Substitutions in a nanobody against an Aquimarina STAS/SEC14 domain protein

The target is a STAS/SEC14 domain-containing protein from Aquimarina, possibly represented here by just one domain.

Target sequence: MIATYDLDFCHIQIYNDYLVVTMNEGITVVPEHQNIMPGLVEQHFKNKPFVYISNRIHSYSVNPTTHLKSSKIENLIGIAVVSDNTLQKNQTKIEKAFFSKAFEYFTTMEEALQWKDSMIKNHSH

Starting nanobody (VHH): EVQLVESGGGVVQPGGSLRLSCVASRIDFSIHLMAWYRQTPGNQRDWLATIFPTGWTAYADSVKGRFTVSRDNAKNTVYLQMNSLRPEDTALYYCRDETTGYWGQGTLVTVSS

The two are predicted to dock like this:
Amino acid sequence: MIATYDLDFCHIQIYNDYLVVTMNEGITVVPEHQNIMPGLVEQHFKNKPFVYISNRIHSYSVNPTTHLKSSKIENLIGIAVVSDNTLQKNQTKIEKAFFSKAFEYFTTMEEALQWKDSMIKNHSH
Amino acid sequence: EVQLVESGGGVVQPGGSLRLSCVASRIDFSIHLMAWYRQTPGNQRDWLATIFPTGWTAYADSVKGRFTVSRDNAKNTVYLQMNSLRPEDTALYYCRDETTGYWGQGTLVTVSS
């Protein structure tokens, strides 16, 4: 783990080629929350591919149009959602339609990390 | 323990300007993510602006173009320059260290004629 941030609406853990974001209980994720992403990319992932992992351990909602903004980040190569909640599984189907790159749902962090490794490896070829 | 002390609040006319300061101590300020929030009575705190160690800035849509966040790492200080102030900008303004999650005590801004 390279860095952590404790924002008012989420907790962020930074790793070499991925970050893990855990939204706080009861938050609605909107496109405005993505305004911080270019800064995180410049600080931690400048000129290298990375994966965004959404660790959904709390009840919250996502405005799916948020992912249209995320699609514009060139070196963000994929989004993984980690949850064992059926509502989150159904919500990720809607969110996937708004993200133009790889977007996958997993029930465990271990599966998401394996997928992240595959995504990073295949991108480097 | 992290300490954040805001200053620069006061009473100002509509259309006026004000610069807030937040001095941080007992942290390595140069690597911390800093932000400004505000709170009106009966409401939750609203995010306004964030500044990264790299100098990258982000703003809430409601203040973009009017407010500017900046930092001086040599002085362990983050600033909020507020221009074209409106009565709805009246609030208690808080500095927050987004790396540690610590809040300042706030400084009051009143915009009235």

The site on the target spans a strand (Y5 to L7), the following loop (D8, F9) and a helical stretch from E32 to Q43, mixing hydrophobic and acidic side chains. Numbering runs sequentially along each chain and follows no antibody scheme. All structures and effects come from computational prediction, and none has been confirmed by experiment. Each step makes substitutions in the reference, the best nanobody so far.

Step 1. With F52V in CDR2 and R96S in CDR3, the nanobody is predicted to bind far worse and has no reliable placement. F52 lies against target I36, G39 and L40, while R96 contacts target L7 and D8 and hydrogen-bonds to the D6 backbone. The shorter replacements probably weaken the hold on both helix and strand. The starting design remains the reference.

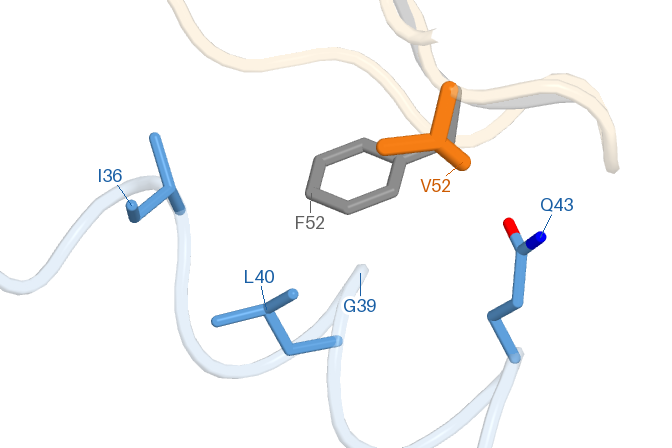
F52V beside target I36, G39, L40 and Q43, with the old side chain gray, the new one orange and target residues blue. Here and below, any dashes link polar atoms that lie close in one sampled model; the discussion ignores those that don't recur across predictions.

Step 2. A58N in CDR2 and E98Y in CDR3 come out ahead in the prediction and are carried forward. Y98 keeps the glutamate's backbone pairing with target D6 and its L7 contact, and adds Y5. Removing a negative charge near an acidic strand while adding an aromatic surface plausibly helps. N58 only grazes target N35, whereas alanine rested against N35 and I36. Elsewhere, nanobody Y37 gains a hydrogen bond to target D8, while Y59 and D61 lose theirs to target N35 and E32.

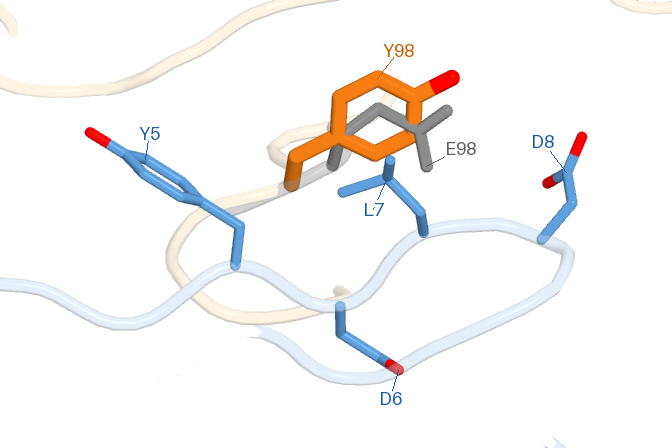
E98Y beside target Y5, D6, L7 and D8.

Step 3. F52Y and T54H, both in CDR2, are expected to reduce affinity sharply, and neither is kept. No dependable complex emerges. Tyrosine may bring a hydroxyl too close to target I36 and L40, and histidine may crowd the spot where T54 meets target E42 and bonds through its backbone to Q43.

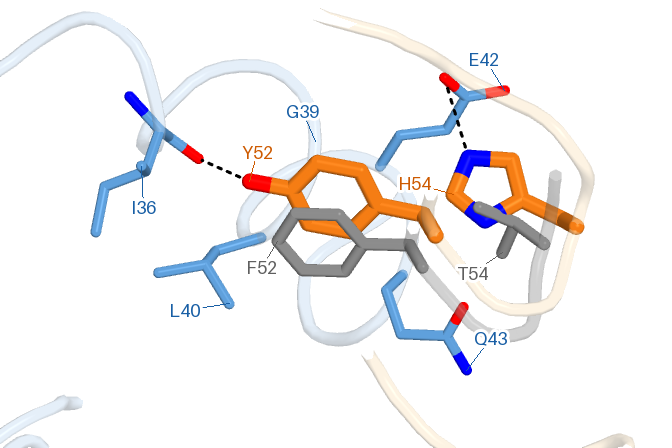
F52Y and T54H beside target I36, G39, L40, E42 and Q43.

Step 4. When P53N and T54H in CDR2 join Y98L in CDR3, the modelled interface deteriorates severely, so the reference stands. P53 and T54 both meet target Q43, and Y98 covers target Y5 and L7. Leucine is hydrophobic but lacks tyrosine's flat ring. With the variant's placement uncertain, no single cause can be identified.

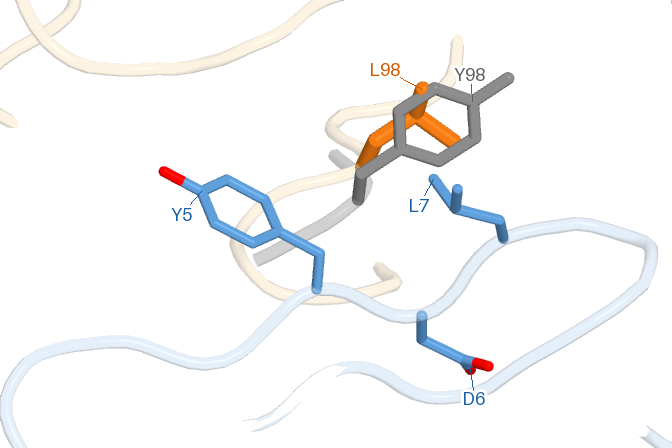
Y98L beside target Y5, D6 and L7.

Step 5. P53Y with Y98V falls far behind in the prediction and is dropped. A bulky ring replaces the compact proline next to target Q43, while valine is probably too short to span target Y5 and L7. No trustworthy binding position is found.

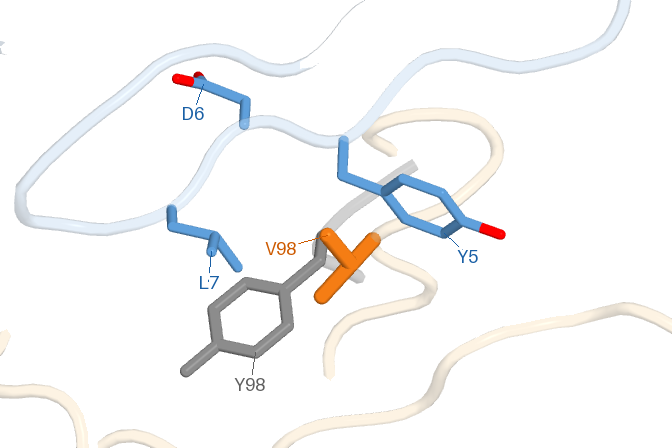
Y98V beside target Y5, D6 and L7.

Step 6. The pair F52I and Y98W is predicted to bind much worse, and the reference is unchanged. Both keep hydrophobic bulk, yet the docking becomes unreliable. Shape may matter: isoleucine branches close to the backbone where F52 meets the target helix, and tryptophan is wider than the tyrosine on the strand.

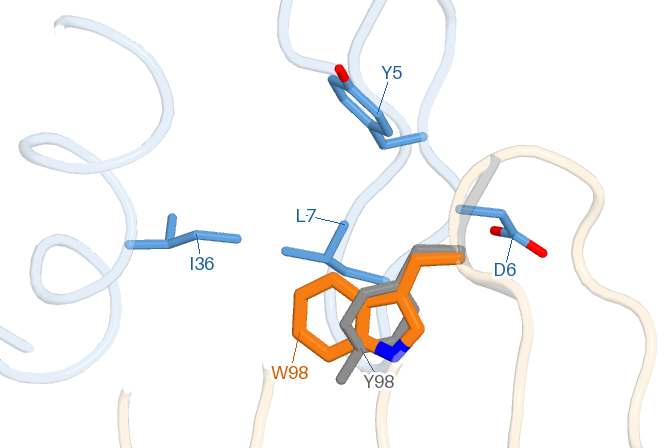
Y98W beside target Y5, D6, L7 and I36.

Step 7. F52N and Y98F bring a large expected loss of affinity and are discarded, with the complex left undefined. Asparagine puts a polar amide against target I36 and L40, a likely mismatch. Phenylalanine removes only the hydroxyl of Y98, but that effect cannot be separated from its partner's.

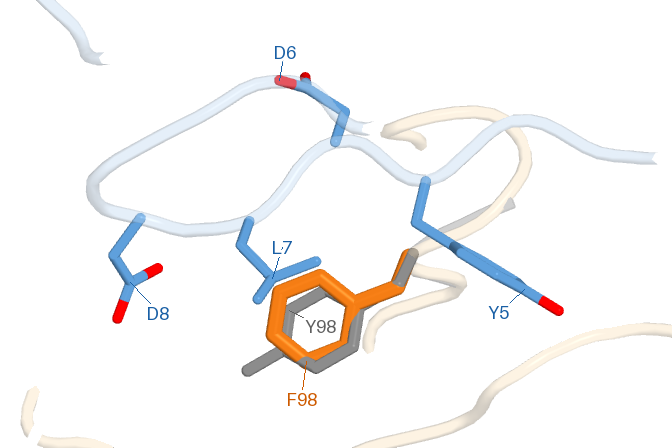
Y98F beside target Y5, D6, L7 and D8.

Step 8. The modelled interface deteriorates greatly with F52Y and T54D, which are not retained. Aspartate would sit near target E42 and could be repelled by it. As in step 3, no credible arrangement emerges, so the shared tyrosine at 52 is also suspect.

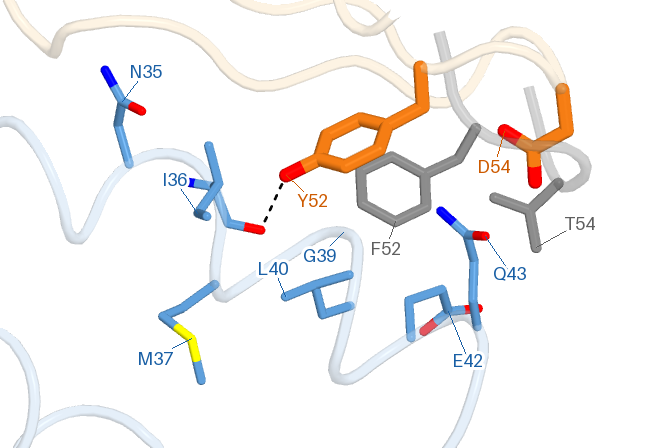
F52Y and T54D beside target residues including I36, L40, E42 and Q43.

Step 9. F52S plus T54F comes out far behind in the prediction, leaving the reference in place. The nanobody has no clear position on the target. Moving the ring from 52 to 54 probably uncovers hydrophobic target I36 and L40 while placing bulk against polar E42 and Q43.

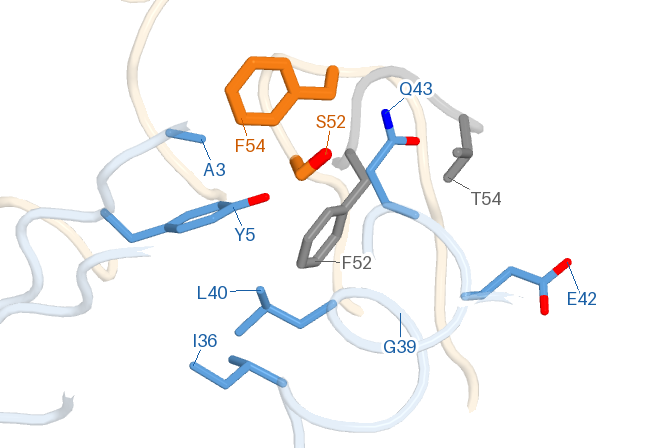
F52S and T54F beside target residues including I36, L40, E42 and Q43.

Step 10. L33F in CDR1, with F52L and P53N in CDR2, is predicted to bind better and becomes the reference. L33 reached only target Y5, but F33 touches Y5, L7, I36 and L40, bridging strand and helix. L52 retains target I36, G39 and L40 while giving up Q43, and N53 has no lasting contact. A larger residue at 33 and a smaller one at 52 may share this hydrophobic patch well, though no substitution is isolated.

The nanobody also shifts. W56 now hydrogen-bonds to target E42 and N58 to the target N35 backbone, while Y37 leaves target D8. Y98 pairs its backbone with target D8, lies against F9, E32 and I36, and hydrogen-bonds to N35.

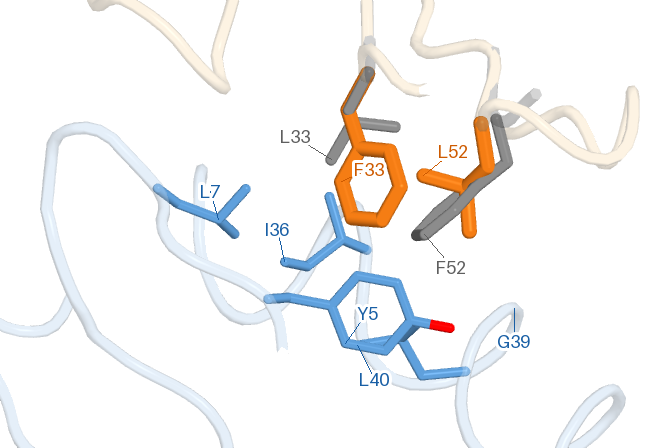
F52L and L33F beside target Y5, L7, I36, G39 and L40.

Step 11. W56N in CDR2 with Y98I is expected to reduce affinity heavily and is set aside. The variant cannot be placed reliably. Asparagine probably cannot both cover target P38 and G39 and reach E42 as W56 does, and isoleucine lacks the reach of Y98 across target F9, E32 and I36.

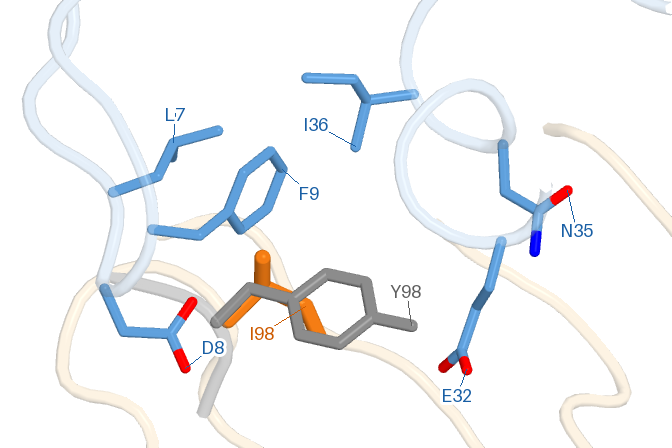
Y98I beside target L7, D8, F9, E32, N35 and I36.

Step 12. T54S in CDR2 and T99I in CDR3 leave predicted binding about level, so the reference stays. Serine, like threonine, just brushes target Q43. I99 makes faint contact with target D6, L7 and D8 in place of the backbone pairing of T99 with D8. Nanobody W56 gains contact with target N35 as Y98 loses its bond there, and these changes may offset each other.

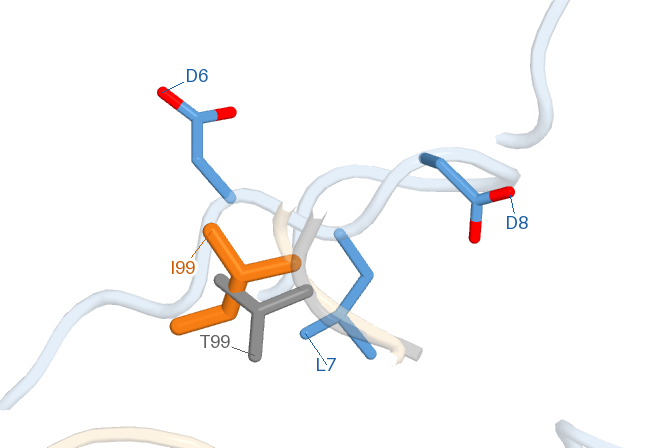
T99I beside target D6, L7 and D8.

Step 13. With T50A and L52F in CDR2 and G101T in CDR3, the modelled interface deteriorates drastically, and none is kept. T50 only skims target N35 and I36, as G101 does target D8. Phenylalanine served at 52 earlier but might now compete with F33 for target I36 and L40. The uncertain structure cannot confirm this.

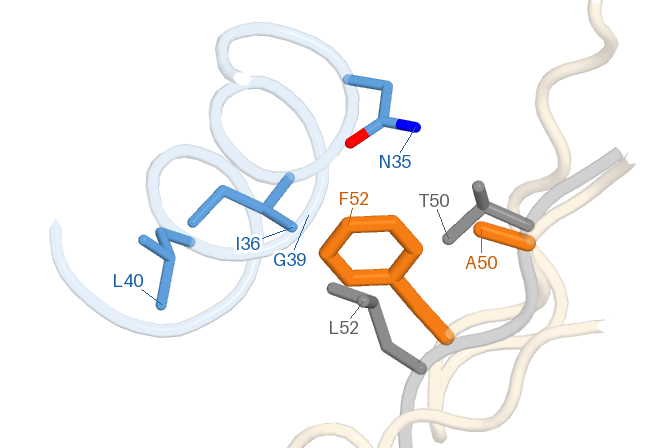
L52F and T50A beside target N35, I36, G39 and L40.

Step 14. N58D and G101R are predicted to bind far worse and go no further, yielding no convincing complex. Aspartate cannot donate the hydrogen bond that N58 appears to give the target N35 backbone. Arginine might seem suited to nearby target D8, but may not fit where glycine does.

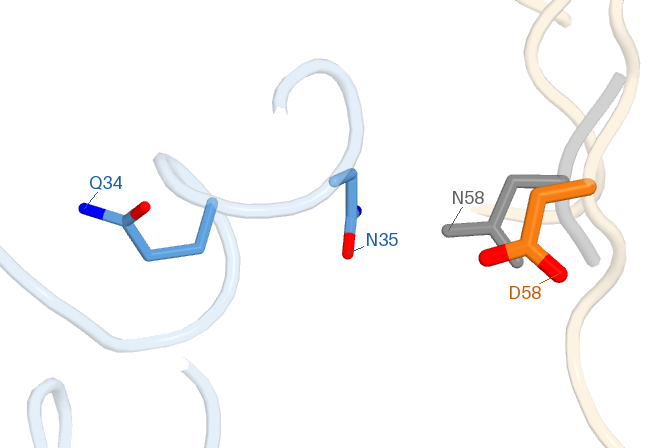
N58D beside target Q34 and N35.

Step 15. F33L, N53P and Y98E, all returns to starting residues, come out well behind in the prediction, by a large margin, and are rejected. The binding position becomes unclear. Leucine probably weakens the bridge F33 makes between target strand and helix, and glutamate would bring negative charge near target D8 and E32.

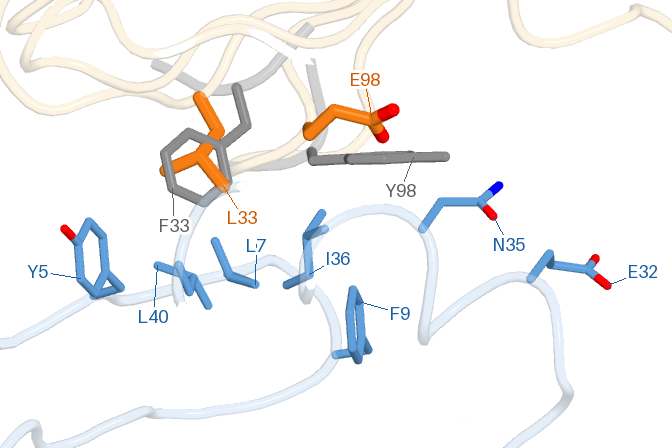
Y98E and F33L beside target residues including Y5, L7, F9, E32 and I36.

Step 16. For F33L with Y98F, expected affinity drops steeply and the reference holds. Again there is no dependable placement. The ring at 33 is lost, along with the hydroxyl that presumably links Y98 to target N35, and either could be responsible.

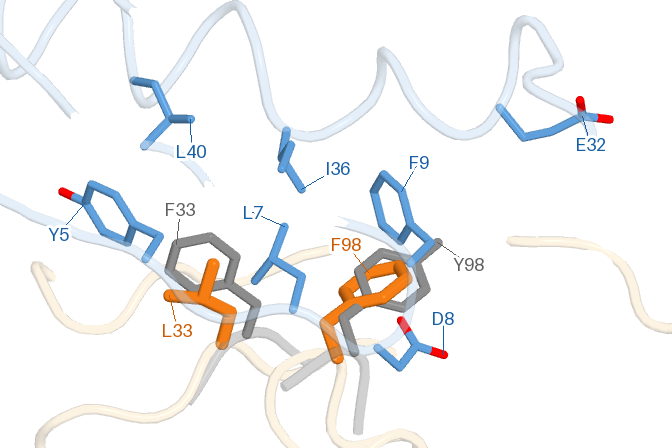
Y98F and F33L beside target residues including Y5, L7, F9, I36 and L40.

Step 17. I31K in CDR1 and T99V in CDR3 are expected to enhance affinity, and both are adopted. Neither residue at 31 makes persistent target contact, and V99 keeps threonine's backbone pairing with target D8, so the contacts do not explain the gain. Lysine may complement the acidic site from a distance, and valine's branched shape suits an extended backbone.

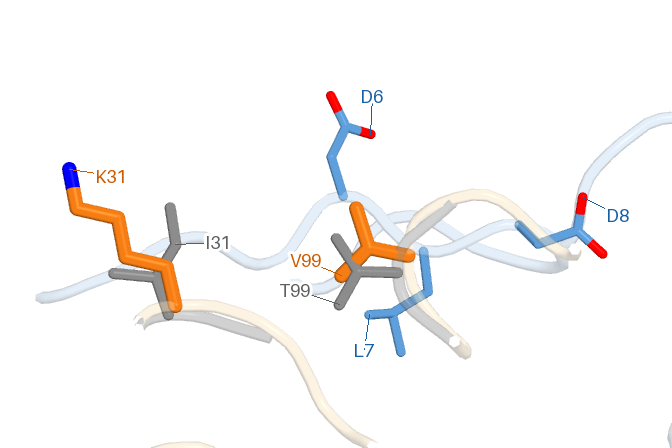
T99V and I31K, shown with target D6, L7 and D8.

The step 17 design is the best overall, carrying I31K, L33F, F52L, P53N, A58N, E98Y and T99V. It is predicted to bind far better than the start, with moderate confidence in its modelled interface.

Final nanobody: EVQLVESGGGVVQPGGSLRLSCVASRIDFSKHFMAWYRQTPGNQRDWLATILNTGWTNYADSVKGRFTVSRDNAKNTVYLQMNSLRPEDTALYYCRDYVTGYWGQGTLVTVSS

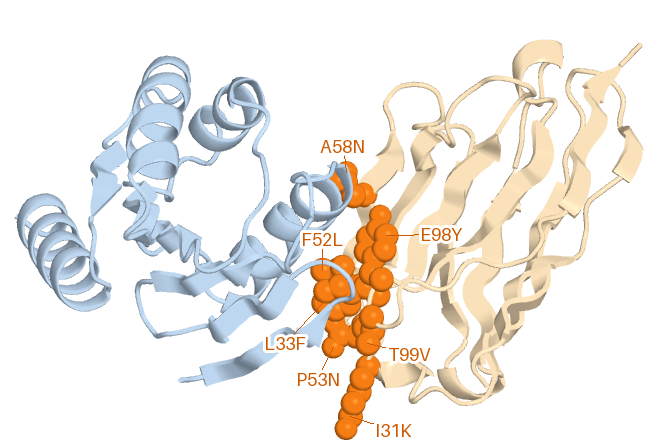
The final complex, with the target pale blue, the nanobody pale orange and side chains that differ from the start as orange spheres.

Against this target, the predictions favor hydrophobic coverage of Y5, L7, I36 and L40, supplied by an aromatic residue at nanobody position 33 together with leucine at 52. Along the target helix, they favor tryptophan at 56 over P38 and G39, bonding to E42, and a hydrogen-bond donor at 58 for the N35 backbone. In CDR3, tyrosine at 98 covers target F9, E32 and I36, and both it and V99 pair their backbones with target D8. Positive charge at 96 suits the acidic site: in the final model R96 forms salt bridges with target D8 and E32. Framework Y37 and W47 add contacts with target E32 and N35, respectively.

The predictions disfavor small or polar residues at 52, bulky or acidic ones at 54, aspartate at 58 and replacing Y98. Since every substitution comes with at least one other, these preferences are inferred from combinations.